Editing a minibinder against a DUF2442 protein

The target is a DUF2442 domain-containing protein from Suipraeoptans intestinalis.

Target sequence: MYMVFHHAAKELRLLGEGVLEVDFVNGERRRYDMKVLIPKIPCMKRLIEEEDFFQKGVLSPAGWGIRWDDEVDTDIEEIYVNGVAI

Starting binder: SRRALRAFERLLRRLRGIQARATPGNVREAKRRVIEALEDLFRELGHPVIQLAIDYFRDLEGPGDEALYPSFAQSLKDFIRDVERIIARLQ

Every structure and every effect on binding described here is a computer prediction, not a measurement.

The first design carries p.Ser75Ile, and predicted affinity is essentially unchanged. In binder helix 4, Ser75 only grazes the target's Pro61, whereas isoleucine rests against it. The added nonpolar contact brings no clear benefit, so the starting binder remains the working design.

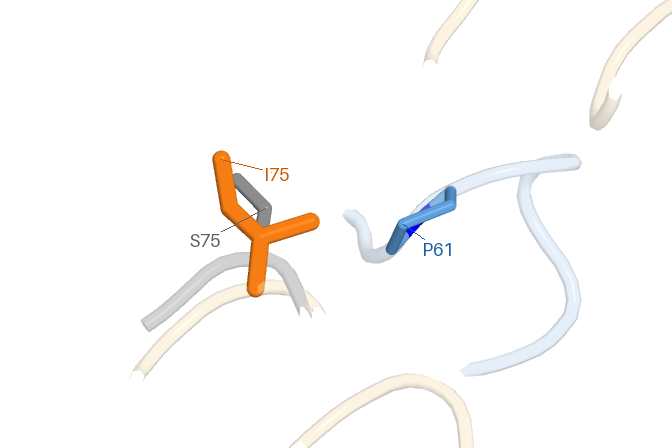
The edit p.Ser75Ile beside target Pro61, with the old side chain gray, the new one orange and target residues blue. The close-ups each come from a single predicted structure, whose polar contacts are dashed; the text counts only contacts that most of the models share.

With p.Arg89Glu, predicted affinity decreases. Arg89, near the end of binder helix 4, forms a salt bridge with target Asp75 and lies against target Glu77. Glutamate removes the bridge and puts a negative charge near Asp75, probably turning attraction into repulsion. Arginine stays.

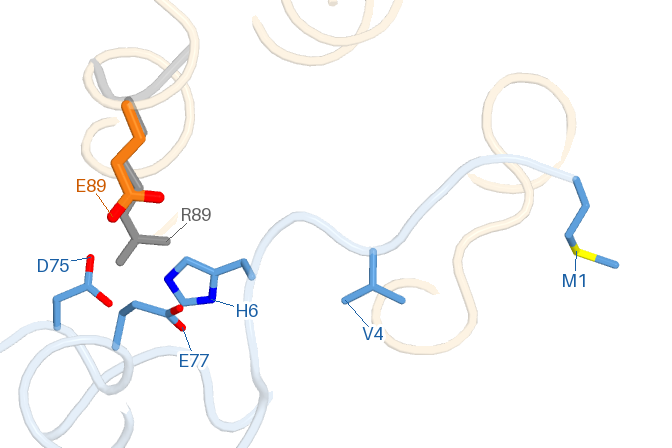
The edit p.Arg89Glu with target Asp75 and Glu77.

The edit p.Phe79Tyr is predicted to be harmful. Phe79, in binder helix 4, sits against target Pro61 and Trp64. Tyrosine keeps Pro61 but touches Ala62 in place of Trp64. Its hydroxyl may fit poorly in this nonpolar spot and shift the ring away from the tryptophan. Phenylalanine is retained.

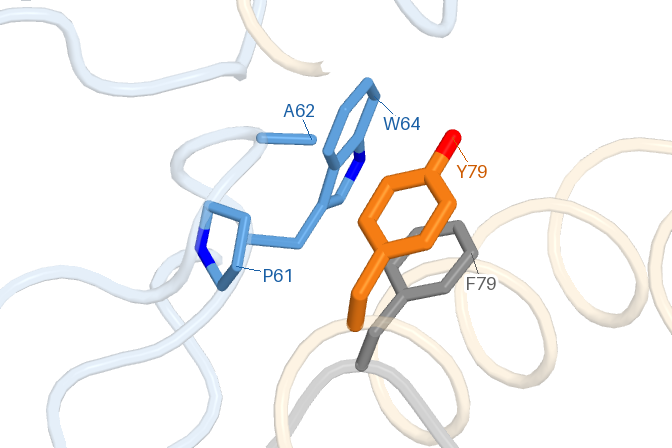
The edit p.Phe79Tyr with target Pro61, Ala62 and Trp64.

A design combining p.His47Leu and p.Ile86Val outperforms the working design in silico. At binder loop position 47, leucine touches target Phe5, as histidine did. In helix 4, the smaller Val86 keeps isoleucine's contact with target Trp64 and also reaches Phe5. A closer nonpolar fit against these rings is plausible, though neither edit can be credited alone. Both enter the working design.

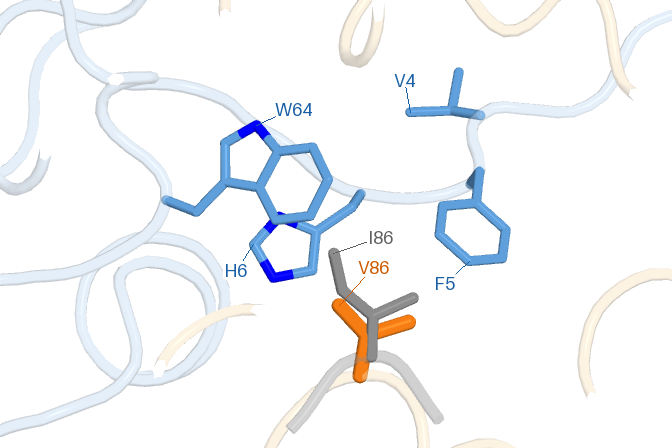
The edit p.Ile86Val with target Phe5, His6 and Trp64.

Together, p.Arg89Asn and p.Leu90Ile make the binder much less likely to bind, by the model. Short, neutral Asn89 loses the salt bridge to target Asp75 and the contact with Glu77, while binder residue 90 touches target Phe5 either way. The lost charge pair is the likelier cause, although the edits are not separated. Neither is kept.

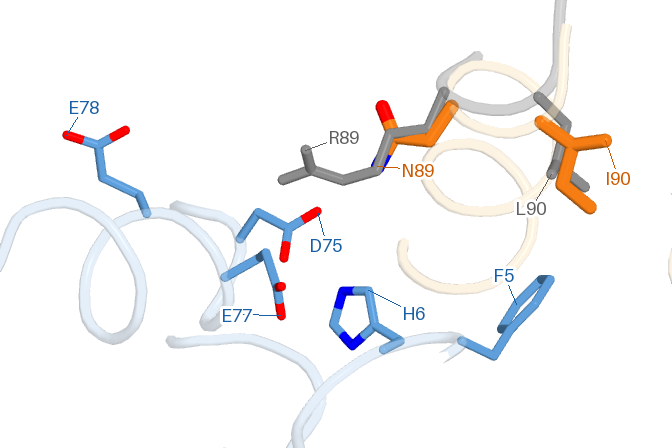
The edits p.Arg89Asn and p.Leu90Ile with target Phe5, Asp75 and Glu77.

The design with p.Ser75Trp is predicted to bind far worse. Tryptophan presses on target Pro61, and binder Leu52 gains target Val25, but binder Phe57 loses Pro61 and binder Gln74 loses target Arg67. Since isoleucine was tolerated here, the large ring probably crowds the interface. Serine stays.

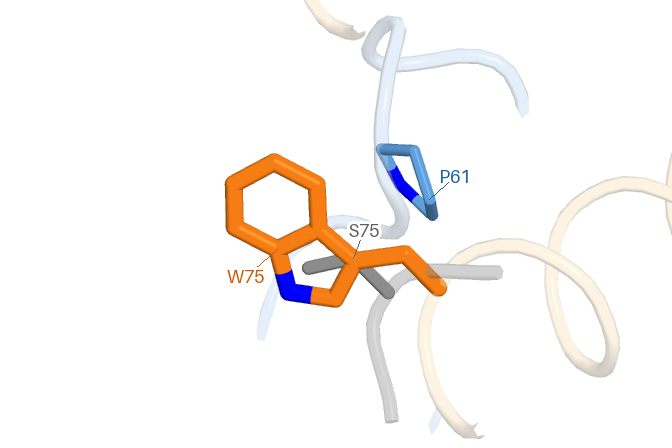
The edit p.Ser75Trp beside target Pro61.

Predicted affinity decreases sharply with p.Ser75Met and p.Asp78Ile. Met75 meets target Pro61. Ile78, also in binder helix 4, still touches target Arg67 but cannot form aspartate's salt bridge with it. Binder Phe79 also loses target Trp64, and binder Arg81 no longer lies against target Asp73. The missing bridge may be responsible, but methionine could contribute, and both edits are dropped.

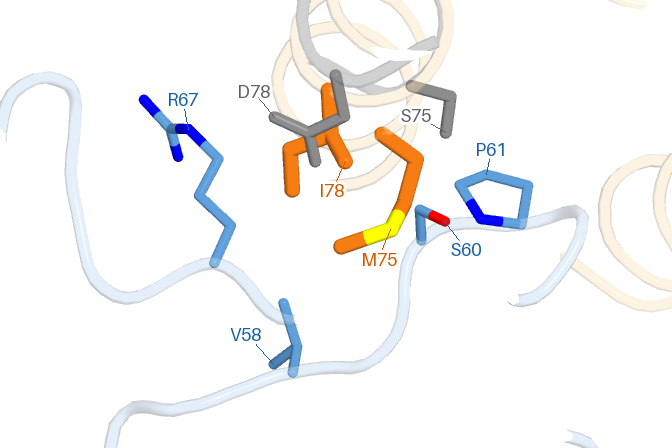
The edits p.Ser75Met and p.Asp78Ile with target Ser60, Pro61 and Arg67.

With p.Asp82Ser, predicted affinity increases. Asp82, in binder helix 4, hydrogen-bonds to target Ser60 and lies against Trp64; serine keeps only the Trp64 contact. Some contacts elsewhere disappear, but binder Ala53 now reaches Trp64, binder Val49 reaches target His7, and binder Arg81 hydrogen-bonds to the backbone of target Asp70. Burying a charge beside tryptophan may cost more than the lost hydrogen bond repays, and a smaller residue may let the helices settle closer. Ser82 joins the working design.

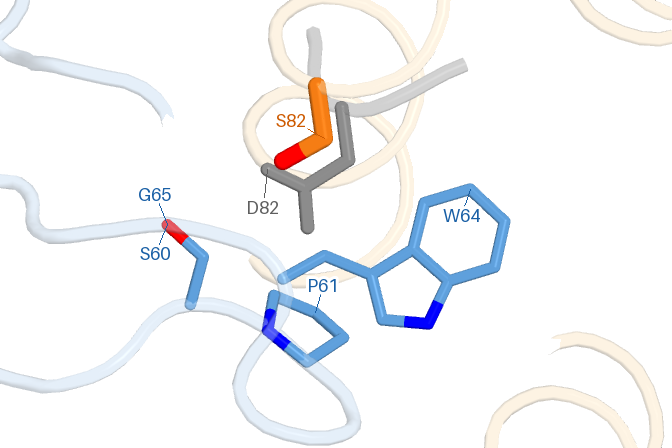
The edit p.Asp82Ser with target Ser60, Pro61, Trp64 and Gly65.

The pair p.Arg85Ile and p.Arg89Glu underperforms by a wide margin in silico. In the working design, Arg85 of helix 4 forms a salt bridge with target Asp73, and Arg89 pairs with target Asp75 and Glu78. The edited binder has no reliably predicted placement, so its contacts cannot be read. Replacing two positive charges with a neutral and a negative one presumably suits this acidic surface poorly. Both arginines stay.

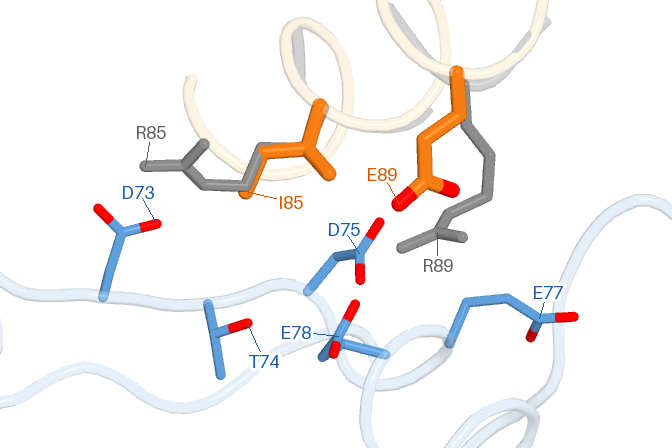
The edits p.Arg85Ile and p.Arg89Glu, laid onto the earlier design's pose, with target Asp73, Asp75, Glu77 and Glu78.

Making p.Tyr56Phe and p.Val86Leu together is predicted to be harmless. In binder helix 3, Phe56 keeps target Pro61 but loses Ala62. Leu86 touches target Phe5, His6 and Trp64, as valine does. Binder Ala4 and Leu90 gain Phe5, while binder Arg89 loses its bridge to target Asp75. These shifts may cancel, and the working design is unchanged.

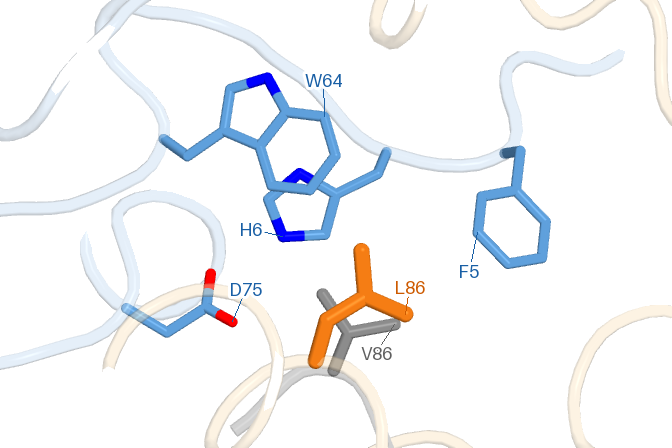
The edit p.Val86Leu with target Phe5, His6, Trp64 and Asp75.

The edit p.Leu47Gly leaves predicted affinity about level. Binder Leu47 by now only brushes target Phe5, and glycine only brushes target Tyr2. Nearby, binder Pro48, Val49 and Ile50 pick up target Tyr2, Ala8 and Phe5, respectively. The side chain at 47 seems dispensable, but with nothing gained, leucine remains.

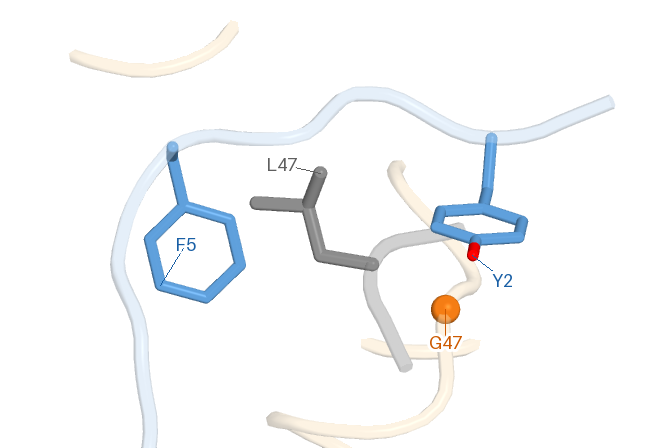
The edit p.Leu47Gly with target Tyr2 and Phe5.

With p.Arg85Val alone, the binder is predicted to bind worse. Valine still lies against target Asp75 but cannot bridge to Asp73. Binder Ala53 also loses target Trp64, and binder Arg81 loses its hydrogen bond to the target's Asp70 backbone. This suggests that the charge and reach of Arg85 matter in their own right, and it is retained.

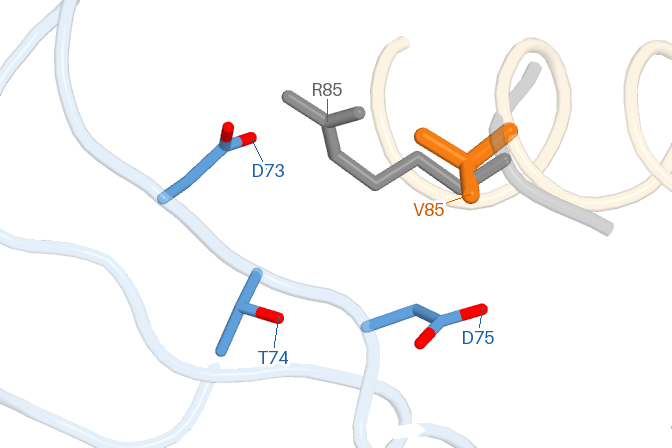
The edit p.Arg85Val with target Asp73, Thr74 and Asp75.

The combination of p.Val49Leu and p.Val86Ser is predicted to be very harmful. Val49, in binder helix 3, nestles among target Phe5, His6, His7 and Trp64, and a backbone hydrogen bond links it to Trp64. Leucine loses that bond and His7. Polar Ser86 gives up Phe5 and scarcely reaches His6 or Trp64. Either edit could loosen the fit against this aromatic patch, and both are discarded.

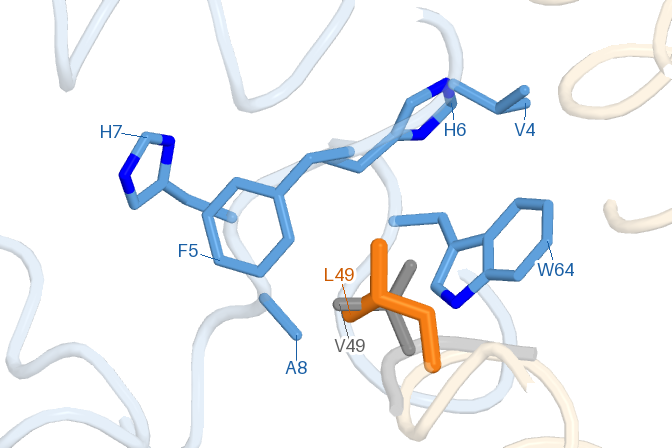
The edit p.Val49Leu with target Phe5, His6, His7 and Trp64.

The design with p.Leu47Ile performs about as well as the working design in silico. Isoleucine rests on target Phe5 and His6, where leucine hardly makes contact. With glycine, leucine and isoleucine all comparable, this binder loop position appears permissive. The edit is not adopted.

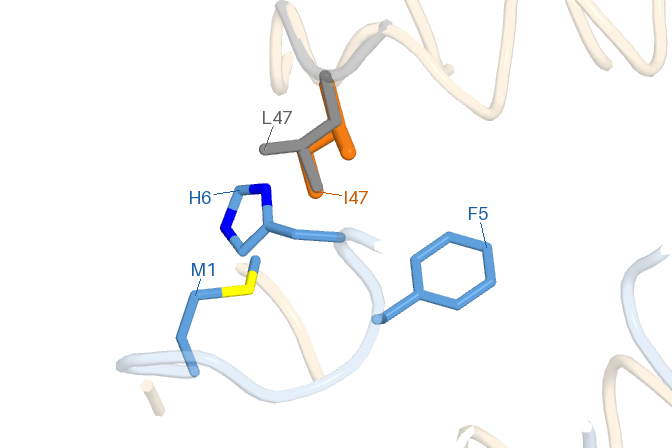
The edit p.Leu47Ile with target Met1, Phe5 and His6.

Introducing p.Val49Pro and p.Arg81Gln makes binding far less likely, by the model. Pro49 keeps target Phe5 and Trp64 and gains Ala8, but loses His6, His7 and the backbone hydrogen bond; proline has no amide hydrogen to donate. In binder helix 4, Gln81 loses arginine's salt bridge to target Asp73 and its bond to the Asp70 backbone. Binder Ala53 shifts from Trp64 to target Pro61 and Ala62. The harm cannot be assigned to one edit, and neither is kept.

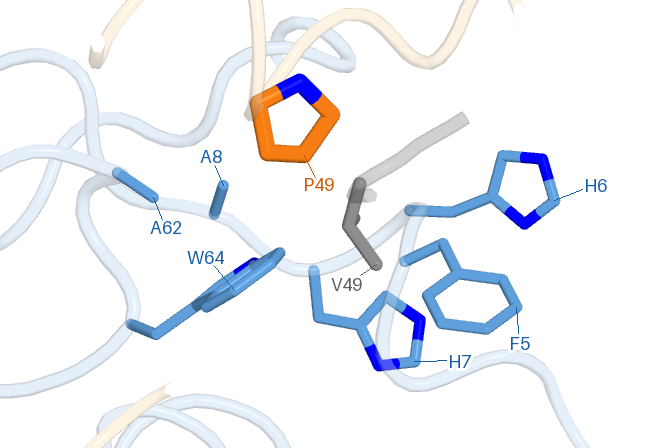
The edit p.Val49Pro with target Phe5, His6, His7, Ala8 and Trp64.

Predicted affinity barely moves with p.Leu90Phe. At the end of binder helix 4, neither leucine nor phenylalanine holds a consistent contact with the target, which probably explains the indifference. Leucine stays.

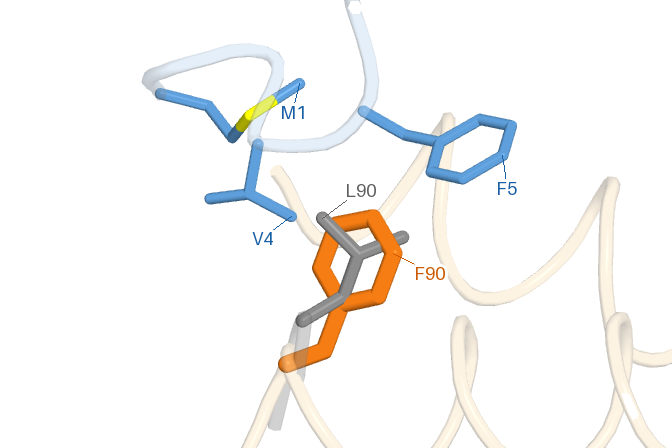
The edit p.Leu90Phe with target Met1, Val4 and Phe5.

The edit p.Phe8Tyr is predicted to be neutral. Phe8, in binder helix 1, lies against target Trp64. Tyrosine keeps that contact and also touches and hydrogen-bonds to target His6. The new bond may merely replace one with water, and the working design keeps phenylalanine.

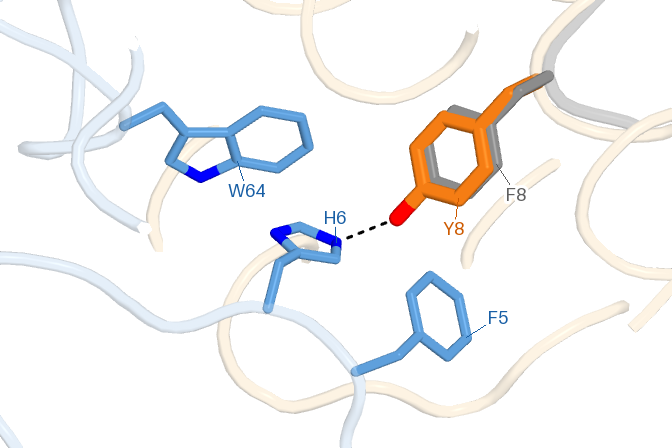
The edit p.Phe8Tyr with target Phe5, His6 and Trp64.

With p.Val49Met, the design underperforms in silico. Methionine retains target Phe5, His6 and Trp64, along with the backbone hydrogen bond, but loses His7. The designs with leucine and proline here lack His7 too, suggesting that compact, branched valine fits this site best. Valine remains.

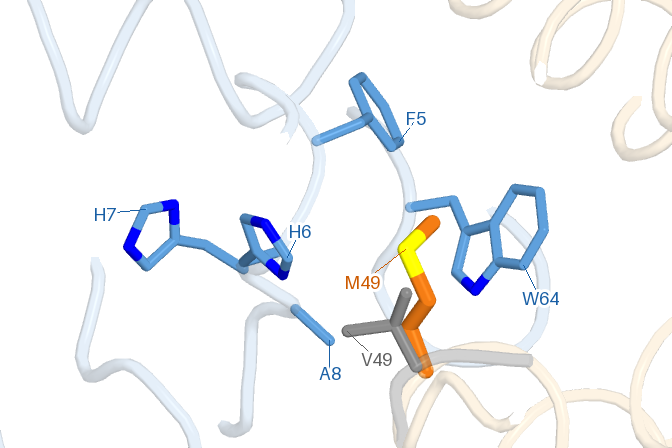
The edit p.Val49Met with target Phe5, His6, His7 and Trp64.

Predicted affinity decreases with p.Arg89His. Histidine touches and hydrogen-bonds to target Asp75, but arginine's salt bridges to Asp75 and Glu78 and its contact with Glu77 are gone. Binder Arg81 also loses its bond to the target's Asp70 backbone. A shorter, mostly uncharged side chain seems a poor substitute, so arginine stays.

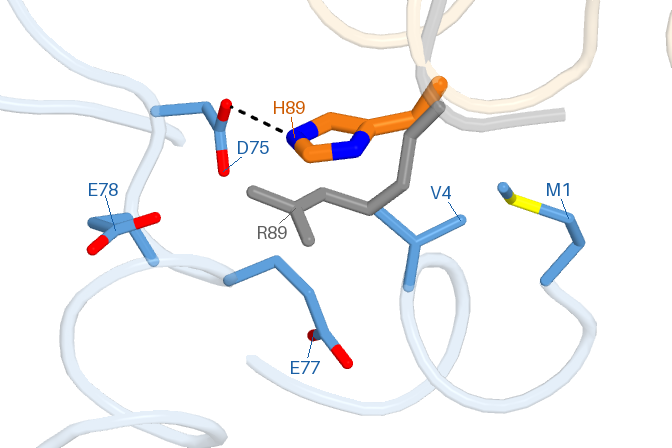
The edit p.Arg89His with target Asp75, Glu77 and Glu78.

The best design overall carries p.His47Leu, p.Asp82Ser and p.Ile86Val. It is predicted to bind far better than the starting binder, with a confidently modelled interface.

Final binder: SRRALRAFERLLRRLRGIQARATPGNVREAKRRVIEALEDLFRELGLPVIQLAIDYFRDLEGPGDEALYPSFAQSLKDFIRSVERVIARLQ

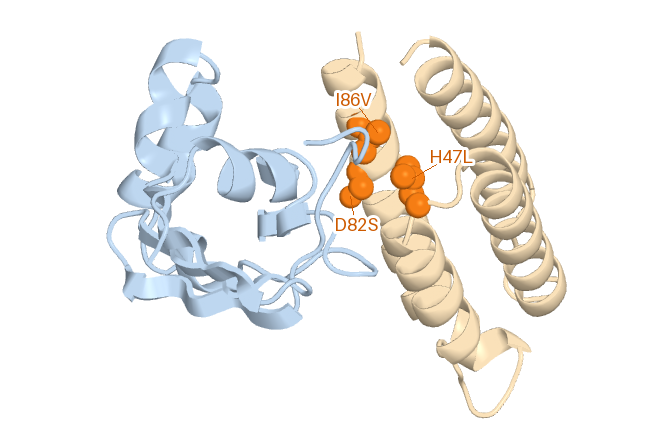
The whole final complex, with the target pale blue, the binder pale orange and side chains that differ from the start as orange spheres.

The predictions favor a close, largely nonpolar fit around the target's Trp64, Phe5 and Pro61. On the binder, that means valine at 49 with its backbone hydrogen bond, phenylalanine at 79, small, uncharged serine at 82, and an aliphatic residue such as valine at 86. They also favor matching the target's charges, with binder Arg81, Arg85 and Arg89 facing target Asp73, Asp75 and Glu78, binder Lys77 facing target Asp70, and binder Asp78 facing target Arg67. The evidence is clearest for Arg85 and Arg89, each edited alone.

Binder positions 47 and 90 appear tolerant, and position 8 accepts either phenylalanine or tyrosine. The predictions argue against neutral or acidic replacements for the interface arginines, a longer side chain at 49, tryptophan at 75, tyrosine at 79 and aspartate at 82.